The starting design is an 83-residue minibinder, with a helix and four strands, that sits against a bacterial ammonia monooxygenase.

Target sequence: MPKLMRLDQKTVRDPEYLFWCPGCGDNHWFKTTGKEPRWTFNGDMERPTVHASILVKSANRESDRTCHLFIQDGRIQYLNDCSHDLAGQTVNMEDVGQ

Starting binder sequence: KKIENLTPKNGELSDEDMKIVVDGIKEDDLEPYDDDETDSGSWIIFTAEDWPPIFYRVIKNTLYIIYYDEDDDTYYYFKIKLN

The two are predicted to dock like this:
């Protein structure tokens, strides 16, 4: 089962990917082609590896304002600066439906 | 307050600073840049309710901004050297 959902709604040459972040309780995304911002992806939807890190900062909530992570071999490695309970932990990526 | 007067800490801007960026993105004197000026990766993704996504990096005291305008469906690439 894939760990990423490819976003097809834009029908553009620059595909985007979604994955579930259990630390934030929400999806994050990245893209690999076209102009910046761009990440490197090994093309493996079952065991993704993405370079470099993904750092998301959110302004509208009092908690969980920072999510900083690596994706490697189908696992999320959270860095210690995350503001959520999975900071510093590595978890298996969840399967994404559809 | 102006974007050029912001002081990032370890390349990061506070939520309050990011409000200054959002308010100044079309008003302050920002220089456009080509997307090949920076290396790939390491962008900070800033999200806020009712604000468009902003991506940023601080490189050698220059703030690089990517602003996605949903009305235009266009990415804008602005930079400004910080004081």
């Amino acid at each position: 089962m894939p760990k990423l959902m490819r976003l097809d709604q834009k029908t553009v040459r620059d595909p985007e990917y979604l994955f579930w972040c259990p630390g934030c309780g929400d999806n994050h995304w990245f893209k690999t082609t076209g102009k910046e911002p761009r990440w490197t992806f090994n093309g493996d939807m079952e065991r993704p590896t993405v370079h470099a890190s993904i750092l998301v900062k959110s302004a509208n909530r009092e908690s969980d304002r920072t999510c900083h992570l690596f994706i490697q071999d189908g696992r999320i490695q959270y860095l210690n600066d995350c503001s959520h309970d999975l900071a510093g932990q590595t978890v298996n990526m969840e399967d994404v439906g559809q | 307050k102006k974007i050029e007067n912001l002081t990032p800490k370890n390349g990061e801007l506070s939520d309050e600073d990011m409000k200054i960026v959002v308010d100044g993105i079309k008003e302050d004197d920002l220089e456009p840049y080509d997307d090949d000026e920076t290396d790939s990766g390491s962008w900070i993704i800033f999200t806020a309710e009712d604000w468009p996504p902003i991506f940023y990096r601080v490189i050698k005291n220059t703030l690089y901004i990517i602003y996605y305008d949903e009305d235009d469906d266009t990415y804008y690439y602005f930079k400004i050297k910080l004081n």

The structures are models, and every effect on binding is assessed by computation rather than measured.

The binder's first strand pairs with a target strand: I45 and T47 form backbone hydrogen bonds with target L55, K57 and A59. Nearby, binder E12 and D15 form salt bridges with target K57 and R65. Binder D35, W43, F55, I66, Y75 and Y77 gather around the target loop K35, E36 and P37. Each mutant is compared with its parent, the best design so far.

The first mutant, I44->P, is a much poorer predicted binder. In the parent, I44 lies in the first strand against target L55 and K57, but the mutant has no reliable bound model. Proline lacks an amide hydrogen and restricts the backbone, so it probably distorts the pairing strand.

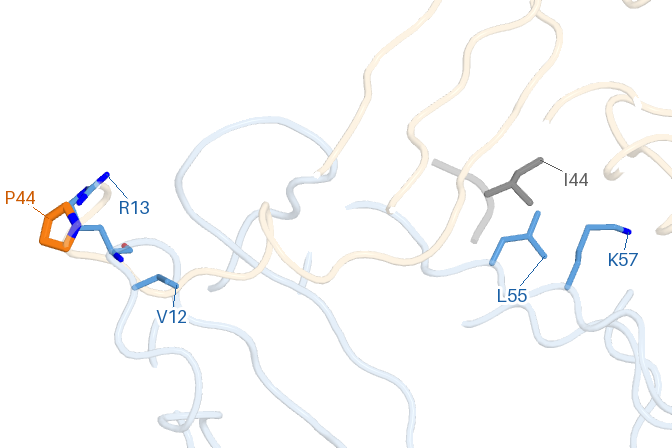
I44->P laid onto the parent's pose near target V12, R13, L55 and K57, with the old side chain gray, the new one orange and target residues blue. Throughout, dashed lines are the polar contacts of just the one model drawn; a bond that most other predictions lack is treated as absent in the text.

D35->H gives a much poorer predicted binder. The loop aspartate rests against target K35 and E36 and hydrogen-bonds to the E36 backbone. With histidine, the binder cannot be placed with confidence. A small, negative side chain may suit this spot beside a lysine better than a ring.

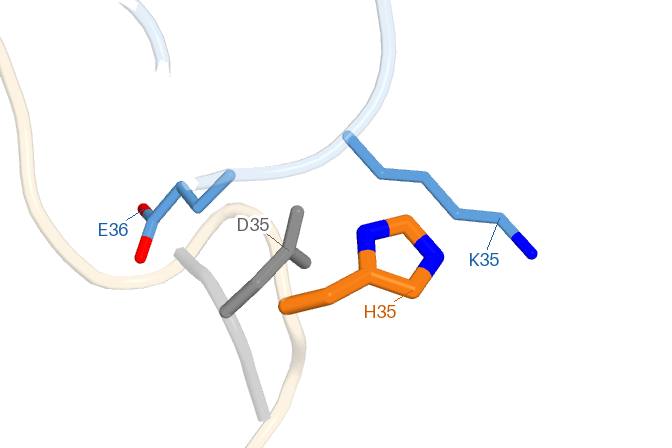
D35->H beside target K35 and E36.

With T47->Y, the design is a better predicted binder. This first-strand position keeps its backbone hydrogen bonds to target K57 and A59, and trades a hydrogen bond with S58 for packing against V56. Covering that nonpolar side chain is plausibly worth more than the lost bond. This mutant becomes the parent.

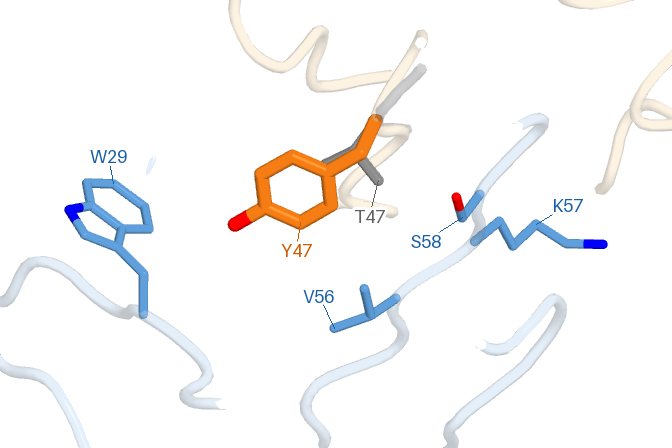
T47->Y with target W29, V56, K57 and S58.

The mutant D35->Y is a much poorer predicted binder. Tyrosine still touches target E36, but loses the K35 contact and the backbone hydrogen bond. Both rings tried here fare badly, suggesting that the aspartate's size, charge or bonding geometry matters.

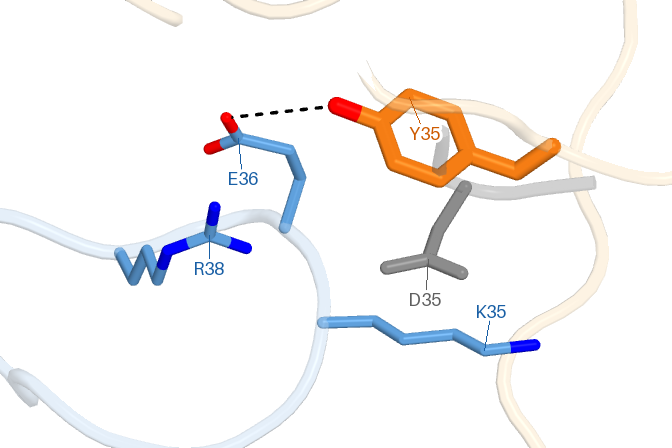
D35->Y near target K35, E36 and R38.

Together, N10->D, I45->L, Y47->T and Y68->A make a much poorer predicted binder. In the first strand, the backbone pairing survives, but L45 loses contact with target W39, and T47 gives up V56 to regain the S58 bond. A68, in the third strand, loses the tyrosine's hydrogen bond to target R13. Loop position 10 stays off the interface, while binder A48 gains contact with target A59. Undoing the favorable Y47 probably contributes, but the four effects cannot be separated.

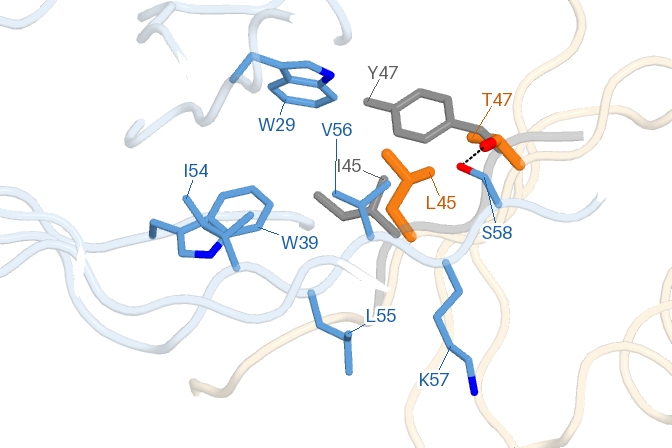
I45->L and Y47->T with target W29, W39 and I54 through S58.

S40->N leaves predicted binding about the same. The loop serine only grazes target E36, and asparagine makes no lasting contact, so little appears to be at stake. The parent is kept.

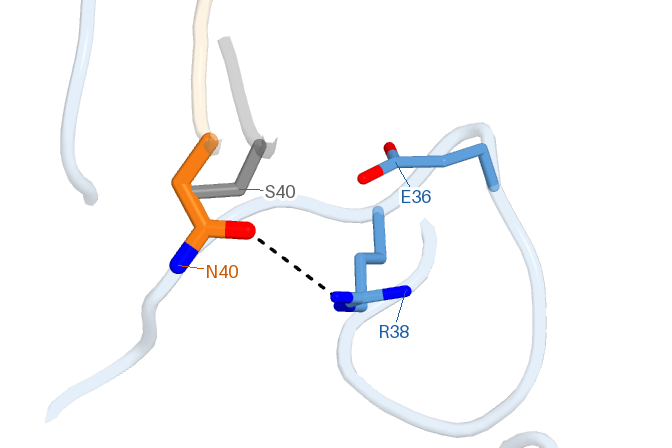
S40->N near target E36 and R38.

D15->N yields a better predicted binder. In this parent, the helix residue D15 only packs against target A59, without the starting design's salt bridge. Asparagine keeps that contact, packs against target D64, and hydrogen-bonds to both D64 and the S58 backbone. Binder E12 also gains contact with target L55. The likely explanation is that an amide can donate hydrogen bonds, whereas a carboxylate would repel D64. N15 is carried forward.

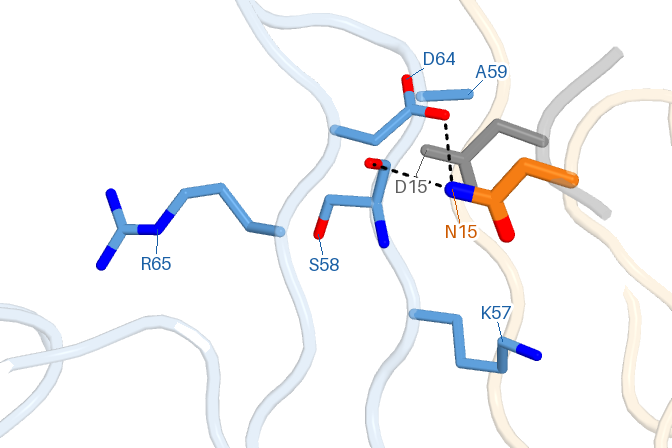
D15->N among target K57, S58, A59, D64 and R65.

The helix mutant G24->Y is a much poorer predicted binder. Neither residue holds a contact with the target, yet binder D35 loses its hydrogen bond to the target E36 backbone. A large ring in place of glycine may disturb the binder's own packing and shift that loop.

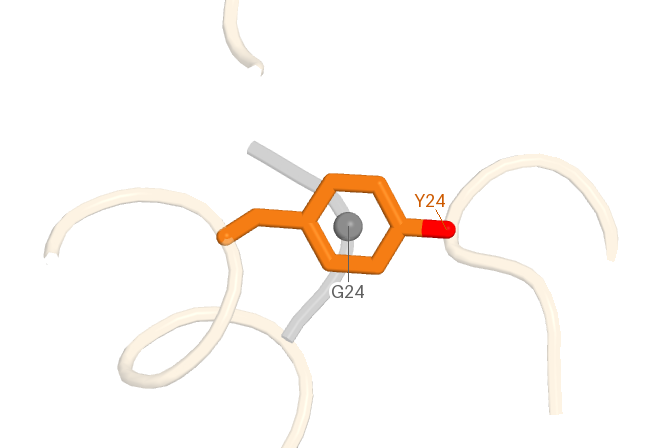
G24->Y, with no target residue near enough to draw.

With I80->A, predicted binding is essentially unchanged. This fourth-strand position is away from the target with either side chain, which may explain the tolerance. The parent retains I80.

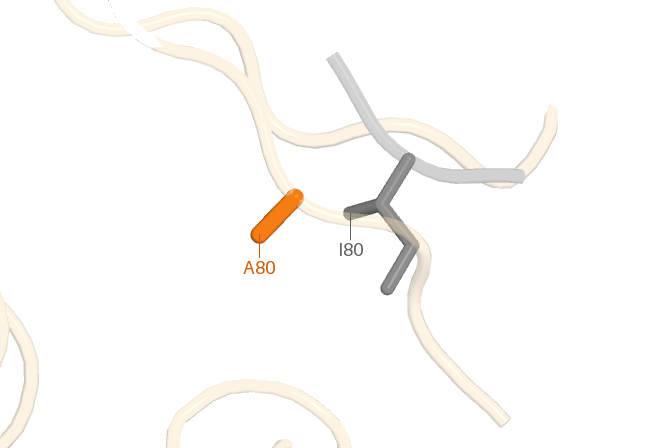
I80->A, with no target residue within drawing range.

The combination E12->M, L13->T, S42->V and P53->Y is a much poorer predicted binder. All four are loop positions that touch the target in the parent. E12 forms a salt bridge with K57 and touches L55, though it lies near the like-charged D81. The L13 backbone bonds to K57, S42 bonds to the S53 backbone, and P53 rests against R13. The mutant has no dependable pose. Removing a charge and the serine hydroxyl could both hurt, but no single mutation can be blamed.

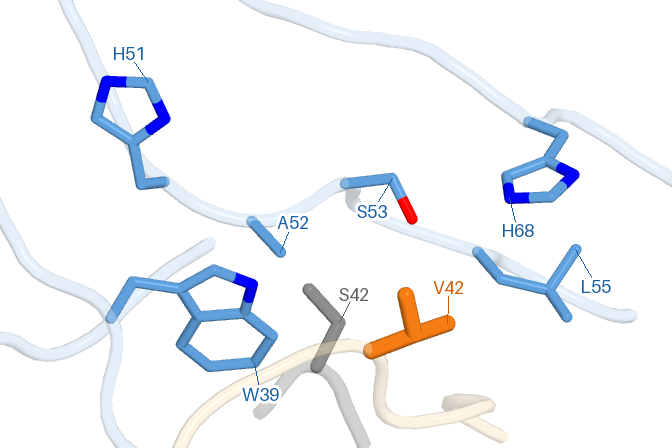
S42->V with target W39, H51, A52, S53, L55 and H68.

D73->N is about as good a predicted binder as its parent, which stays. The fourth-strand aspartate touches target T11 and hydrogen-bonds to the V12 backbone. Asparagine loses both contacts, while binder Y68 gains a bond to target R13. Either these changes offset each other or this patch contributes little.

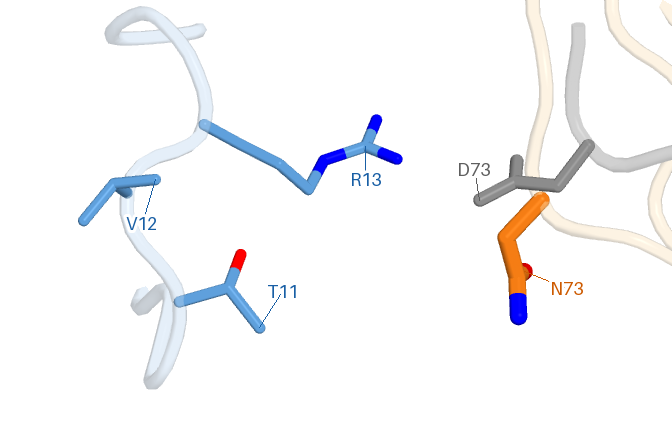
D73->N near target T11, V12 and R13.

Y56->R produces a much poorer predicted binder. The second-strand tyrosine only brushes target K57, so lost contact hardly explains why no credible complex emerges. Arginine might repel that lysine, or the ring might support the binder's fold.

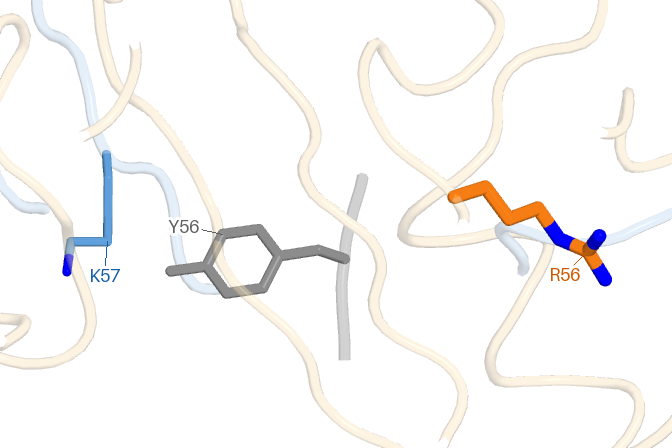
Y56->R laid onto the parent's pose beside target K57.

With Y77->R, the design is a much poorer predicted binder. The fourth-strand tyrosine packs against target E36 and bonds to its backbone; arginine does neither. Binder D35 also loses its bond to E36, N15 its bond to D64, and E12 its contact with L55, although binder K19 gains contact with target A59. The ring seems to help seat the wider interface. A nearby glutamate does not guarantee that a positive residue will find a partner.

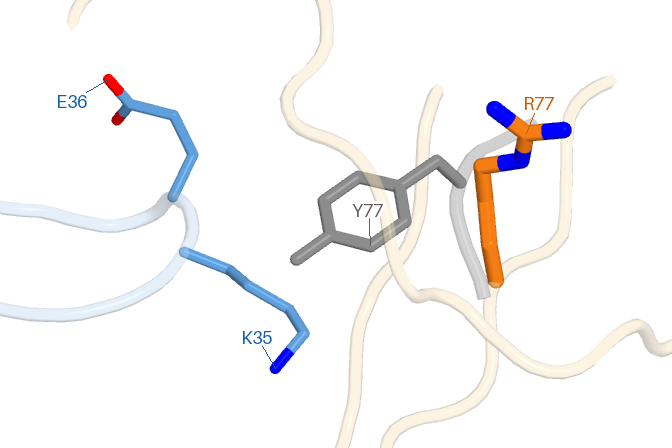
Y77->R beside target K35 and E36.

Combining I20->V, A48->P, D73->H and I80->A gives a better predicted binder. Positions 20, in the helix, and 80 remain off the interface, and H73 gives up the contacts with target T11 and V12. P48, in the loop after the first strand, lightly touches target A59 and N60, where alanine only grazed N60. Binder W51 now packs against target W29. Proline may stiffen the loop and help position W51, but only I80->A has been tried alone, with no clear effect, so the credit cannot be assigned. All four mutations enter the new parent.

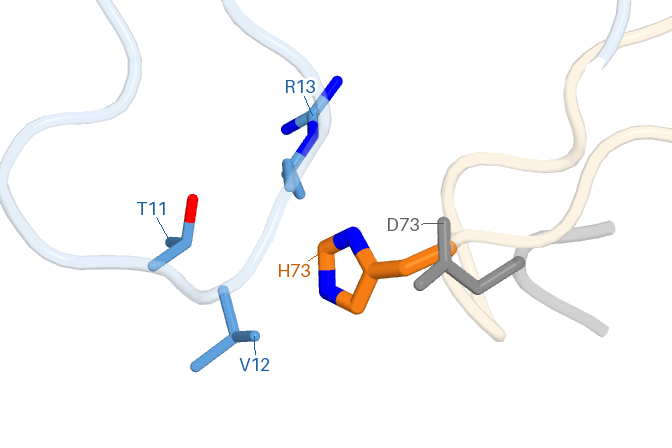
D73->H near target T11, V12 and R13.

The mutant carrying E12->D, N15->P, W43->F and Y77->K is a much poorer predicted binder. No trustworthy pose is found, so the old contacts are our only guide. A shorter acid at 12 may not reach target K57, and proline cannot make the N15 hydrogen bonds to target S58 and D64. Loop residue W43 packs against target E36, P37 and W39 and bonds to E36, a bond phenylalanine's ring cannot supply. Lysine at 77, like arginine, removes the ring beside E36. Any of these could contribute.

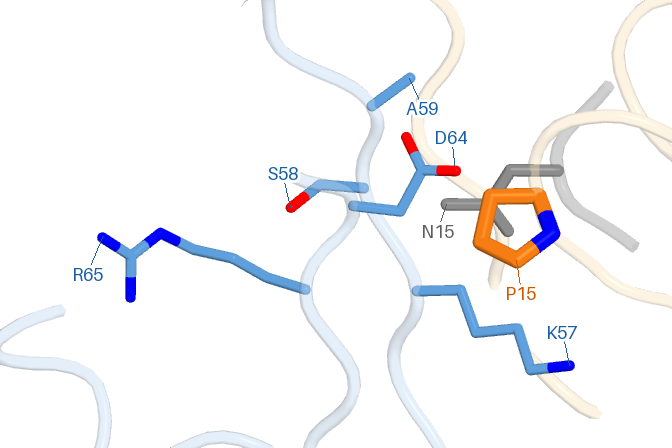
N15->P with target K57, S58, A59, D64 and R65.

D29->E makes no appreciable difference to predicted binding. The loop position keeps its charge and stays clear of the target, and the parent is retained.

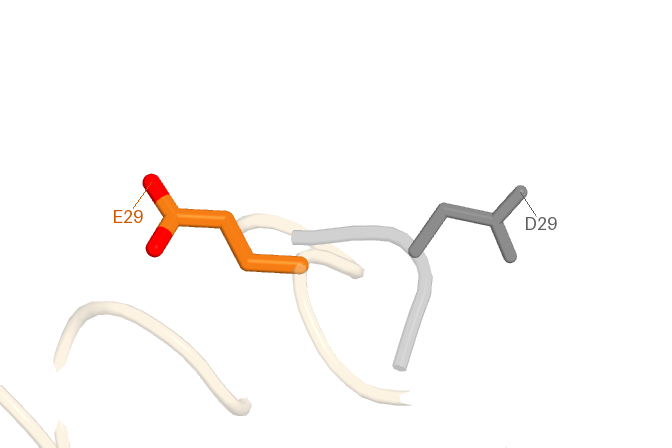
D29->E, with no target residue close enough to show.

The best design carries D15->N, I20->V, T47->Y, A48->P, D73->H and I80->A. It is a far better predicted binder than the start, and its interface is modelled with confidence.

Final binder sequence: KKIENLTPKNGELSNEDMKVVVDGIKEDDLEPYDDDETDSGSWIIFYPEDWPPIFYRVIKNTLYIIYYDEDDHTYYYFKAKLN

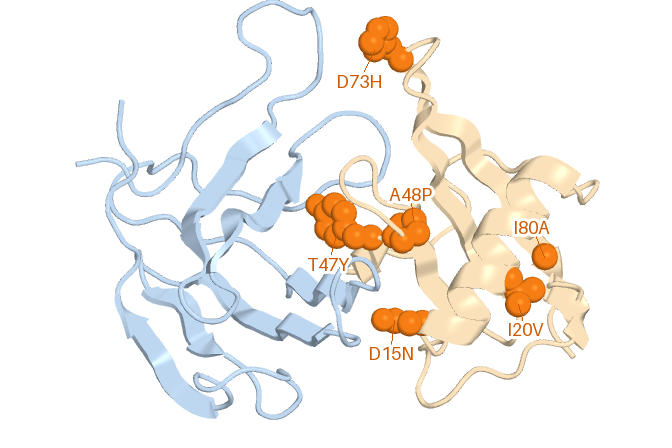
The final complex, with the target pale blue, the binder pale orange and side chains that differ from the start as orange spheres.

For this target, the predictions favor a regular binder strand at positions 44 to 47, paired with target L55 through A59. Its side chains are large and mostly nonpolar: I44 against L55 and K57, I45 against W39 and V56, and tyrosine rather than threonine at 47, against V56. At binder position 15, they favor a neutral amide that can bond to target S58 and D64. At the target's K35 to P37 loop, they favor a small acid at binder position 35 and tyrosine at 77, both bonded to the E36 backbone. Binder W43 on that loop, E12 beside target K57 and W51 against target W29 also belong to the best interface, though their individual worth is untested.

The predictions argue against proline at binder position 44, rings at 35, arginine at 56 or 77, and a bulky replacement for G24. Positions 29, 40, 73 and 80 tolerate the substitutions tried.